Fitting a minibinder to a DUF3301 domain-containing protein

This site poses a mixed chemical problem. It combines a largely hydrophobic stretch of helix with strands that carry both leucines and positively charged arginines, so a binder has to accommodate oily surface, backbone hydrogen bonding and charge side by side. The site belongs to a DUF3301 domain-containing protein from Pseudomonadota.

Target sequence: MDSSVVVLILVVVAATWWYNGRHASELAKQWGGHACTKANVQFLDQTVSLLSLRLRRDDDGRMRVYRQYRFEYSYAGADRHSAQLSMLGGRLLWISEIDSPSPRST

The starting minibinder has 74 residues and meets the target with its second strand, two helices and adjoining loops.

Starting sequence: DPPVELEEDGDEPTLVFHGGVDEAEAAFLVVARILELLRSGSPEDLELARRYFRAFVAMAIAQVADALDDEFNQ

Predicted structure:
């Protein structure tokens, strides 16, 4: 079996992952950013990272990509707190609850 | 300790990226893991490489399918 063919296939598949994953990452930033704005905290958009990926069927029975992302936010600019969200295809399934700052939410 | 792990405790396998990664890093880590297992050549490692490869390709196909659905549902 030709090793070069296996490597070429892996590179093509990896490029496919990268190209399509950029869109999902942007959606994750939009959802994380919206949740942080609603909670009046600073979203650290450069901290969005992929934790896991798998396949899952949606309500129509189509196989979709399930992604779990981590992101970080800050109350005061120097602190860091982590949160997670999950997406099925382009749809948000679940996102961490973010507590609003107590002294400012009075 | 590998930075990517294949978990098969559910209906579908899960690729887990310890510490979180960007999309390019995720793909690279899976490729590197598959090649490492293939170089080992043991029957267990070859079987594990096959499982990683199958999951990697299937997820790539699903990603393309998601992108095409978005295009048609503008």
């Amino acid at each position: 079996m030709d090793s070069s063919v296996v490597v070429l296939i892996l590179v093509v598949v990896a490029a496919t992952w990268w190209y399509n994953g950029r869109h999902a990452s942007e959606l994750a930033k939009q959802w994380g950013g919206h949740a942080c704005t609603k909670a009046n905290v600073q979203f650290l958009d450069q901290t969005v990272s992929l934790l896991s990926l798998r396949l899952r069927r949606d309500d129509d029975g189509r196989m979709r990509v399930y992604r779990q992302y981590r992101f970080e936010y800050s109350y005061a600019g120097a602190d860091r707190h982590s949160a997670q969200l999950s997406m099925l295809g382009g749809r948000l399934l679940w996102i961490s609850e973010i507590d609003s700052p107590s002294p400012r939410s009075t | 300790d590998p930075p990517v792990e294949l978990e098969e405790d559910g209906d579908e396998p899960t690729l887990v990226f310890h510490g979180g990664v960007d999309e390019a890093e995720a793909a690279f880590l899976v490729v590197a893991r598959i090649l490492e297992l293939l170089r080992s050549g043991s029957p267990e490692d070859l079987e594990l490489a096959r499982r990683y490869f199958r999951a990697f390709v299937a997820m790539a196909i699903a990603q393309v399918a998601d992108a095409l659905d978005d295009e048609f549902n503008q």

All structures and binding effects described here are computed, and none has been measured. Each mutant is compared with the parent, meaning the best design so far. Mutations always refer to the binder.

1. What does M59F, an aromatic ring in place of methionine in helix 2, do to the interface? Prediction: binding is essentially unchanged. The ring keeps methionine's contacts with target W17, L53, R54 and L55 and adds V65. The binder's loop at E12 and P13 also gains contacts, while its Q63 stops packing against target V65 and R67. These shifts may offset one another, and the parent stays.

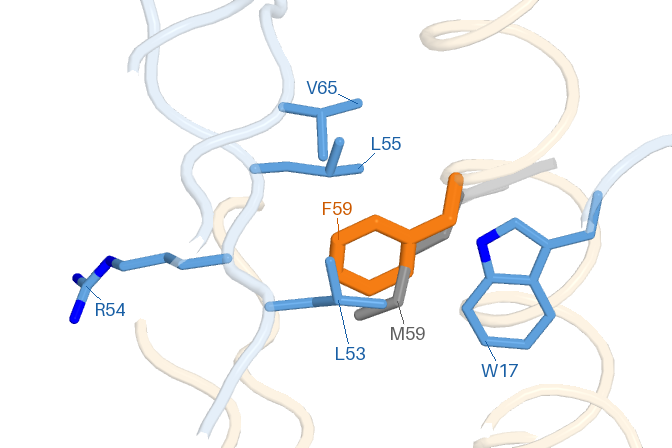
M59F beside target W17, L53, R54, L55 and V65, with the old side chain in gray, the new one in orange and target residues in blue. The close-ups each come from a single predicted structure, whose polar contacts are dashed; the discussion ignores those that don't recur across predictions.

2. How does V31M, a longer side chain in helix 1, fare against the target's helix? Prediction: the mutant comes out about level with the parent. Valine rests on target L10, and methionine reaches V11 as well. Both suit this oily surface, but the extra reach brings no clear benefit, so valine remains.

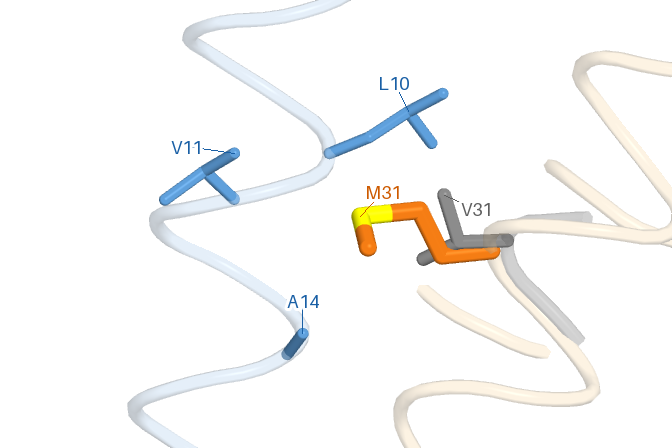
V31M with target L10, V11 and A14.

3. What happens when F17H puts a more polar ring on strand 2? Prediction: binding is about the same, although the strand pairing shifts. Phenylalanine packs against target L50 and L51 and makes a backbone hydrogen bond to L51. Histidine touches L50 and L53 and bonds to the backbone of L53, while binder G19 takes over L51. The alternative pairing may compensate for the one lost. The mutation is not kept.

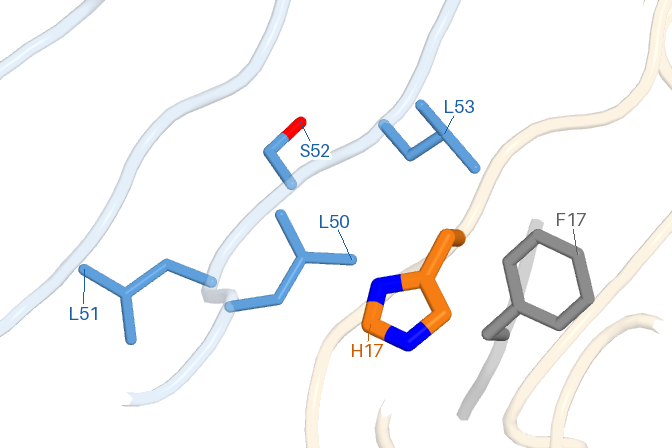
F17H with target L50, L51, S52 and L53, the old binder overlaid on the new pose.

4. What comes of making A27P in helix 1 together with A67S in helix 2? Prediction: the double mutant comes out ahead. Proline keeps alanine's contacts with target A14 and W17 and adds W18, which binder A24 gives up. Serine hydrogen bonds to target N20, which the old alanine only grazed. A nonpolar ring suits tryptophan and a hydroxyl suits asparagine, but neither mutation is tested alone, so the credit cannot be divided. Both enter the new parent.

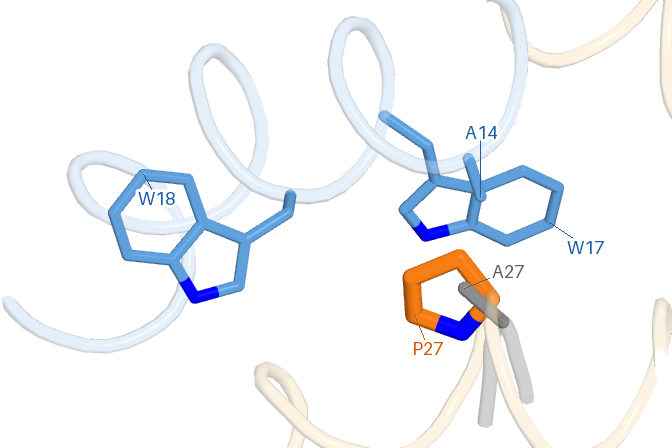
A27P with target A14, W17 and W18.

5. Does it matter if D66E lengthens an acidic side chain in helix 2? Prediction: binding is improved. Aspartate forms a salt bridge with target R64 and a hydrogen bond to the backbone of V65. Glutamate instead packs against V65 and pairs with R67. Elsewhere, binder A62 meets target L55, and binder F72 settles against target H23. The extra carbon may place the charge better, though the new contacts nearby could also contribute. E66 is carried forward.

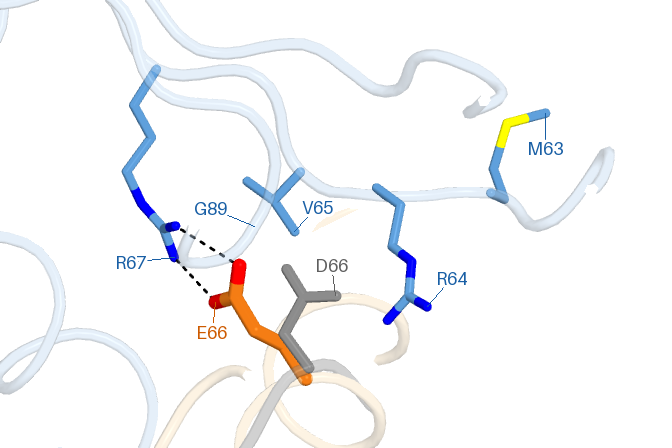
D66E with target M63, R64, V65, R67 and G89.

6. What is the effect of N73D, which adds a negative charge to the binder's tail? Prediction: binding is reduced. Asparagine only brushes target H23, and aspartate has no lasting contact at all. Next door, binder F72 loses its backbone hydrogen bond to H23 and its packing against target H23 and A24. The charge may unsettle the tail, so the cost would fall on a neighbor. N73 stays.

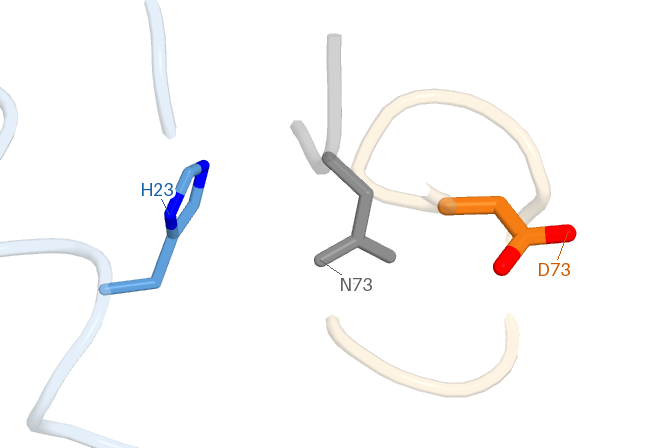
N73D with target H23.

7. How does strand 2 respond to the shorter side chain of L15V? Prediction: the mutant falls far behind. Valine keeps the backbone hydrogen bond to target L53 but no longer reaches W17. Binder E12 and A62 also lose target L55, and binder S67 loses its hydrogen bond to N20. Valine generally suits strands, so the likelier problem is a gap beside the tryptophan that leucine had filled. Leucine is retained.

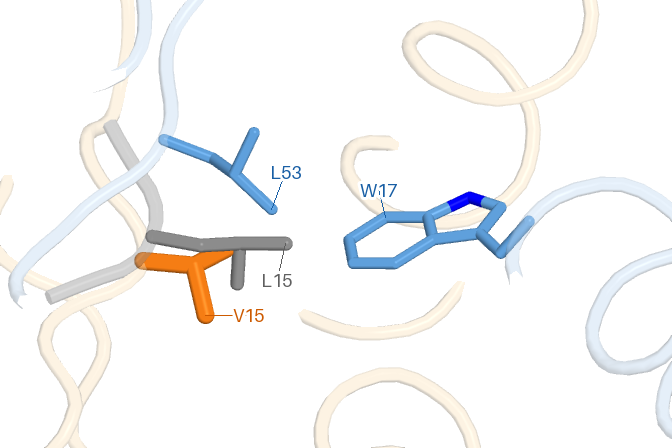
L15V with target W17 and L53.

8. What follows when E23P swaps a charged residue for proline near the start of helix 1? Prediction: the mutant comes out ahead. Glutamate has a salt bridge to target R67, hydrogen bonds to Y69 and the backbone of S25, and packing against S25, L50 and Y69. Proline keeps only the packing on S25, so the contacts do not explain the gain. Proline often fits a helix's first turn, and it may also spare the cost of partly burying a charge. This mutant becomes the parent.

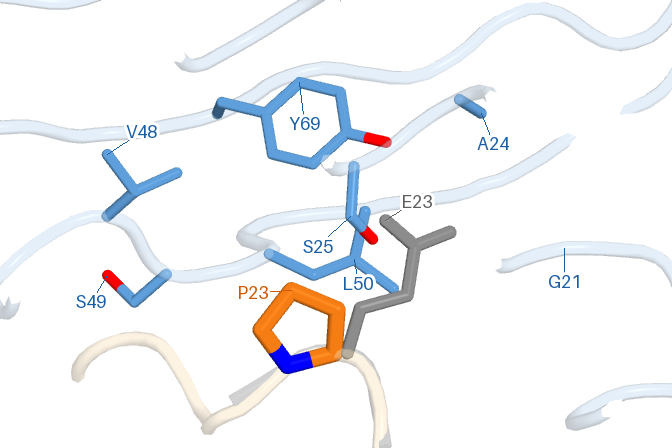
E23P with target G21, A24, S25, V48, S49, L50 and Y69.

9. Does R54K, exchanging one positive residue for another in the binder's helix 2, make a difference? Prediction: binding is unchanged. Neither side chain makes steady contact with the target, which probably explains the indifference. The parent keeps arginine.

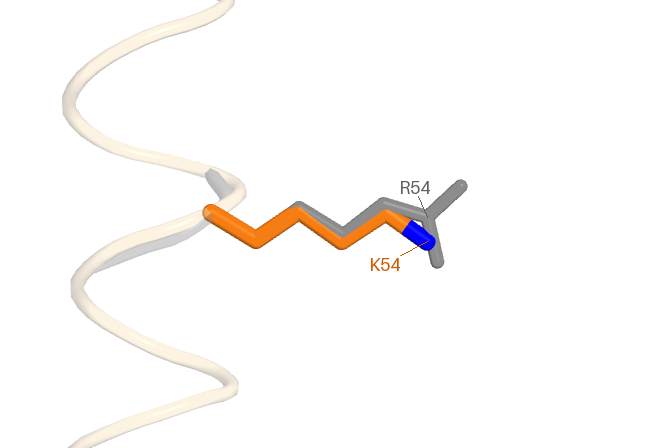
R54K in the binder, with no target residue near enough to draw.

10. What about E36S, which removes a negative charge from helix 1? Prediction: the two designs come out about even. Glutamate has no consistent partner on the target, and serine finds none either. This charge appears to matter little to the interface, and the parent stands.

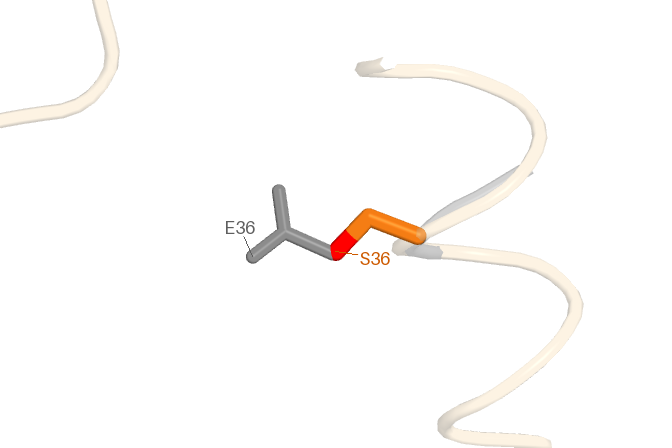
E36S, with no target residue close enough to be shown.

11. What does P13V do in the loop leading into strand 2? Prediction: binding stays much the same. Valine frees the backbone from proline's ring, but both residues merely skim target L53, R54 and L55. Neighboring binder E12 loses its contact with L55 at no evident cost. Proline stays.

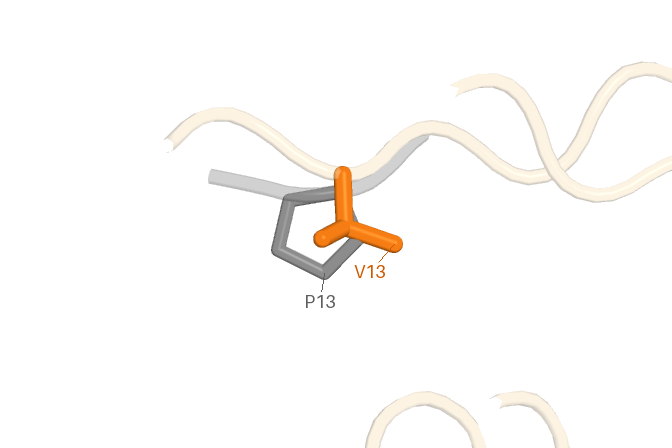
P13V, with no target residue within drawing range.

12. In the same loop, how does the nonpolar side chain of E12M compare with an acid? Prediction: the mutant neither gains nor loses ground. Methionine packs against target L55, as glutamate does. It looks like the more natural partner for leucine, but this contact seems too peripheral to reward the match. The parent is kept.

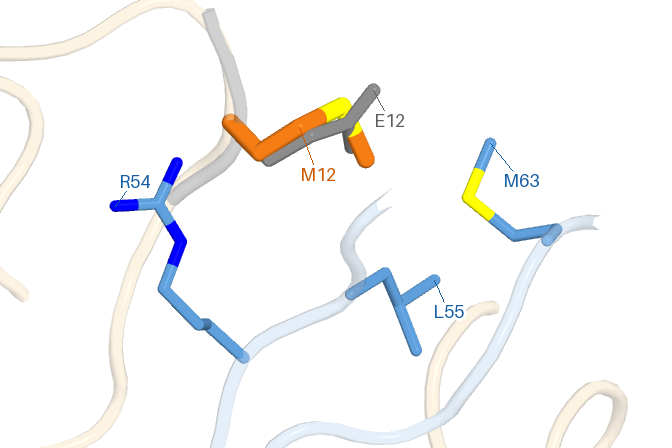
E12M with target R54, L55 and M63.

13. What happens when A62G removes a methyl group from helix 2? Prediction: binding is effectively unchanged. Alanine packs against target L55, whereas glycine only comes into glancing contact with L55 and V65. That small patch of packing appears dispensable, but removing it offers no advantage, so alanine remains.

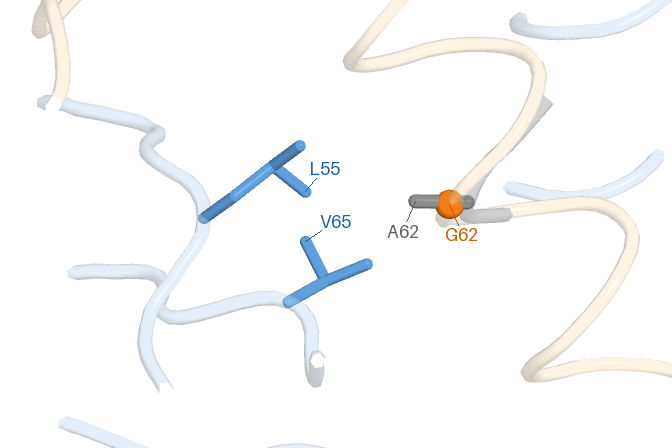
A62G with target L55 and V65.

14. How does F56K, a lysine for an aromatic ring in helix 2, sit against the target's helix? Prediction: binding is sharply reduced. Lysine touches the same target residues as phenylalanine, V13, A14 and W17, but brings a charge and a thin chain to a nonpolar patch. Binder V57 also loses target V13, and binder M59 loses W17, although binder V30 gains it. Burying a charge and giving up the broad ring probably explain the drop: touching the same residues need not mean suiting them. F56 stays.

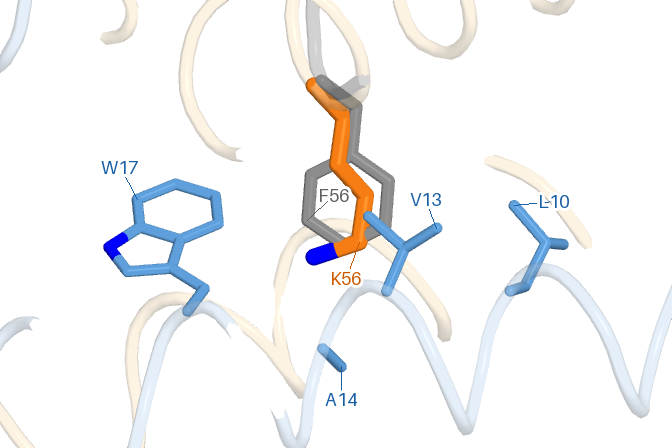
F56K with target L10, V13, A14 and W17.

15. Back on strand 2, what does the small, branched side chain of F17V do? Prediction: the mutant comes out well behind. In this parent, phenylalanine packs against target W17, L50 and L51 and has a backbone hydrogen bond to L51. Valine loses that bond and makes only faint contact with L50, L51 and S52. Since histidine was tolerated in an earlier parent, with shifted pairing, a ring's size or shape may matter more here than hydrophobicity alone. Phenylalanine is retained.

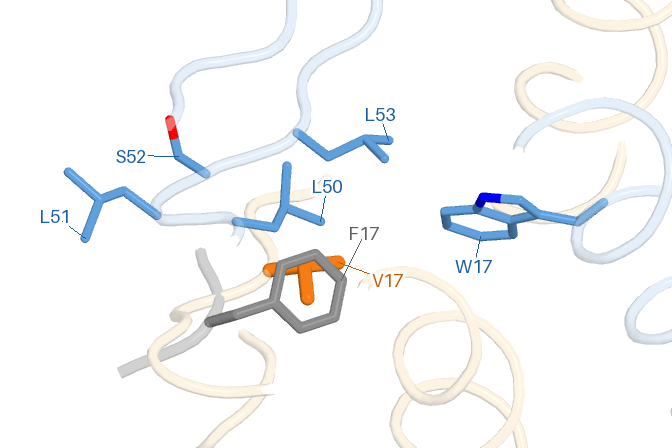
F17V with target W17, L50, L51, S52 and L53.

16. What does E12H change by placing a ring in the loop before strand 2? Prediction: binding is about the same. Histidine keeps glutamate's contact with target L55 and adds M63. With glutamate, methionine and histidine all faring alike, this position seems to have little chemical preference. The parent stays.

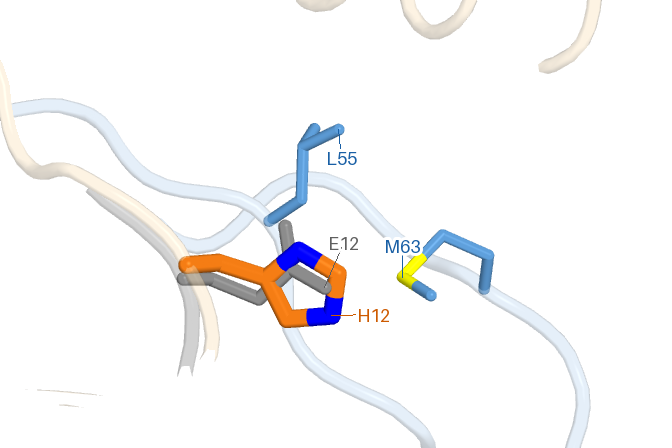
E12H with target L55 and M63.

17. How does helix 1 respond when V31A trims a side chain? Prediction: the mutant is on a par with the parent. Alanine still touches target L10, and binder V30 picks up a contact with target W17. Alanine, valine and methionine all serve here, suggesting that size matters little within this nonpolar range. Valine is kept.

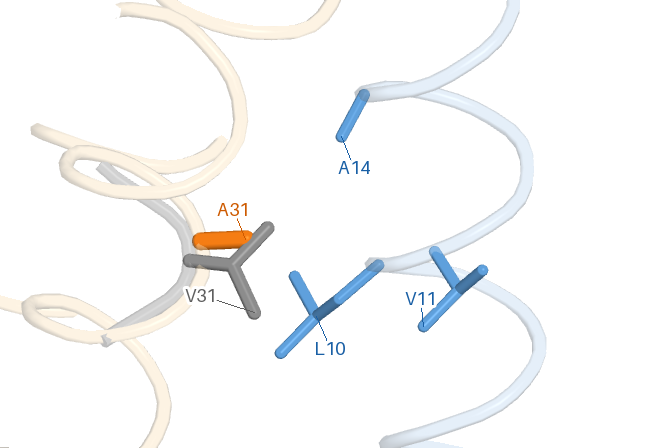
V31A with target L10, V11 and A14.

The best design overall is the one from mutant 8, carrying E23P, A27P, D66E and A67S. It comes out far ahead of the starting design in the prediction, and its interface is modelled with confidence.

Final sequence: DPPVELEEDGDEPTLVFHGGVDPAEAPFLVVARILELLRSGSPEDLELARRYFRAFVAMAIAQVAESLDDEFNQ

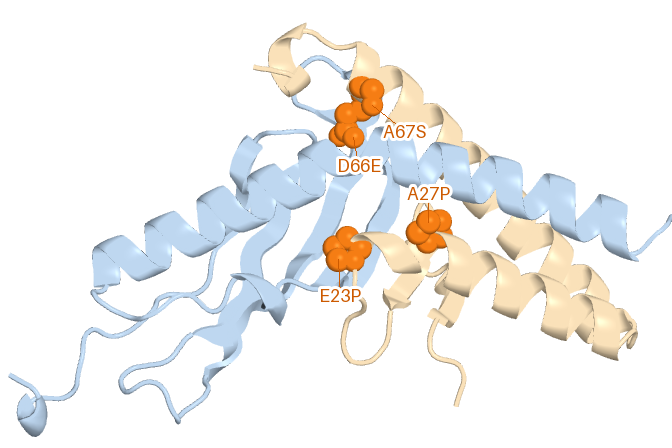
The final complex, with the target in pale blue, the binder in pale orange and side chains that differ from the start as orange spheres.

So what does this target want from a binder? Above all, the predictions favor substantial nonpolar side chains around target W17. Binder L15, F17 and F56 all touch it, and each has a replacement that greatly reduces predicted binding. They point to leucine's reach at 15, a ring at 17 and an uncharged aromatic at 56, with methionine or phenylalanine nearby at 59. Backbone hydrogen bonds from binder L15, F17 and V21 to target L53, L51 and L50 align the strands, while binder V31, I34, L35 and F53 cover target L10.

Around this core, the predictions favor proline at binder position 23, glutamate at 66 facing target R67, and the combination of proline at 27 with serine at 67. Binder D69 pairs with target R62 and R64, and binder F72 lies against target H23. Binder positions 12, 13, 31, 36, 54 and 62 tolerate the replacements tried. The changes to avoid are shrinking position 15 or 17 to valine, putting lysine at 56, and placing aspartate at 73, where it appears to dislodge F72.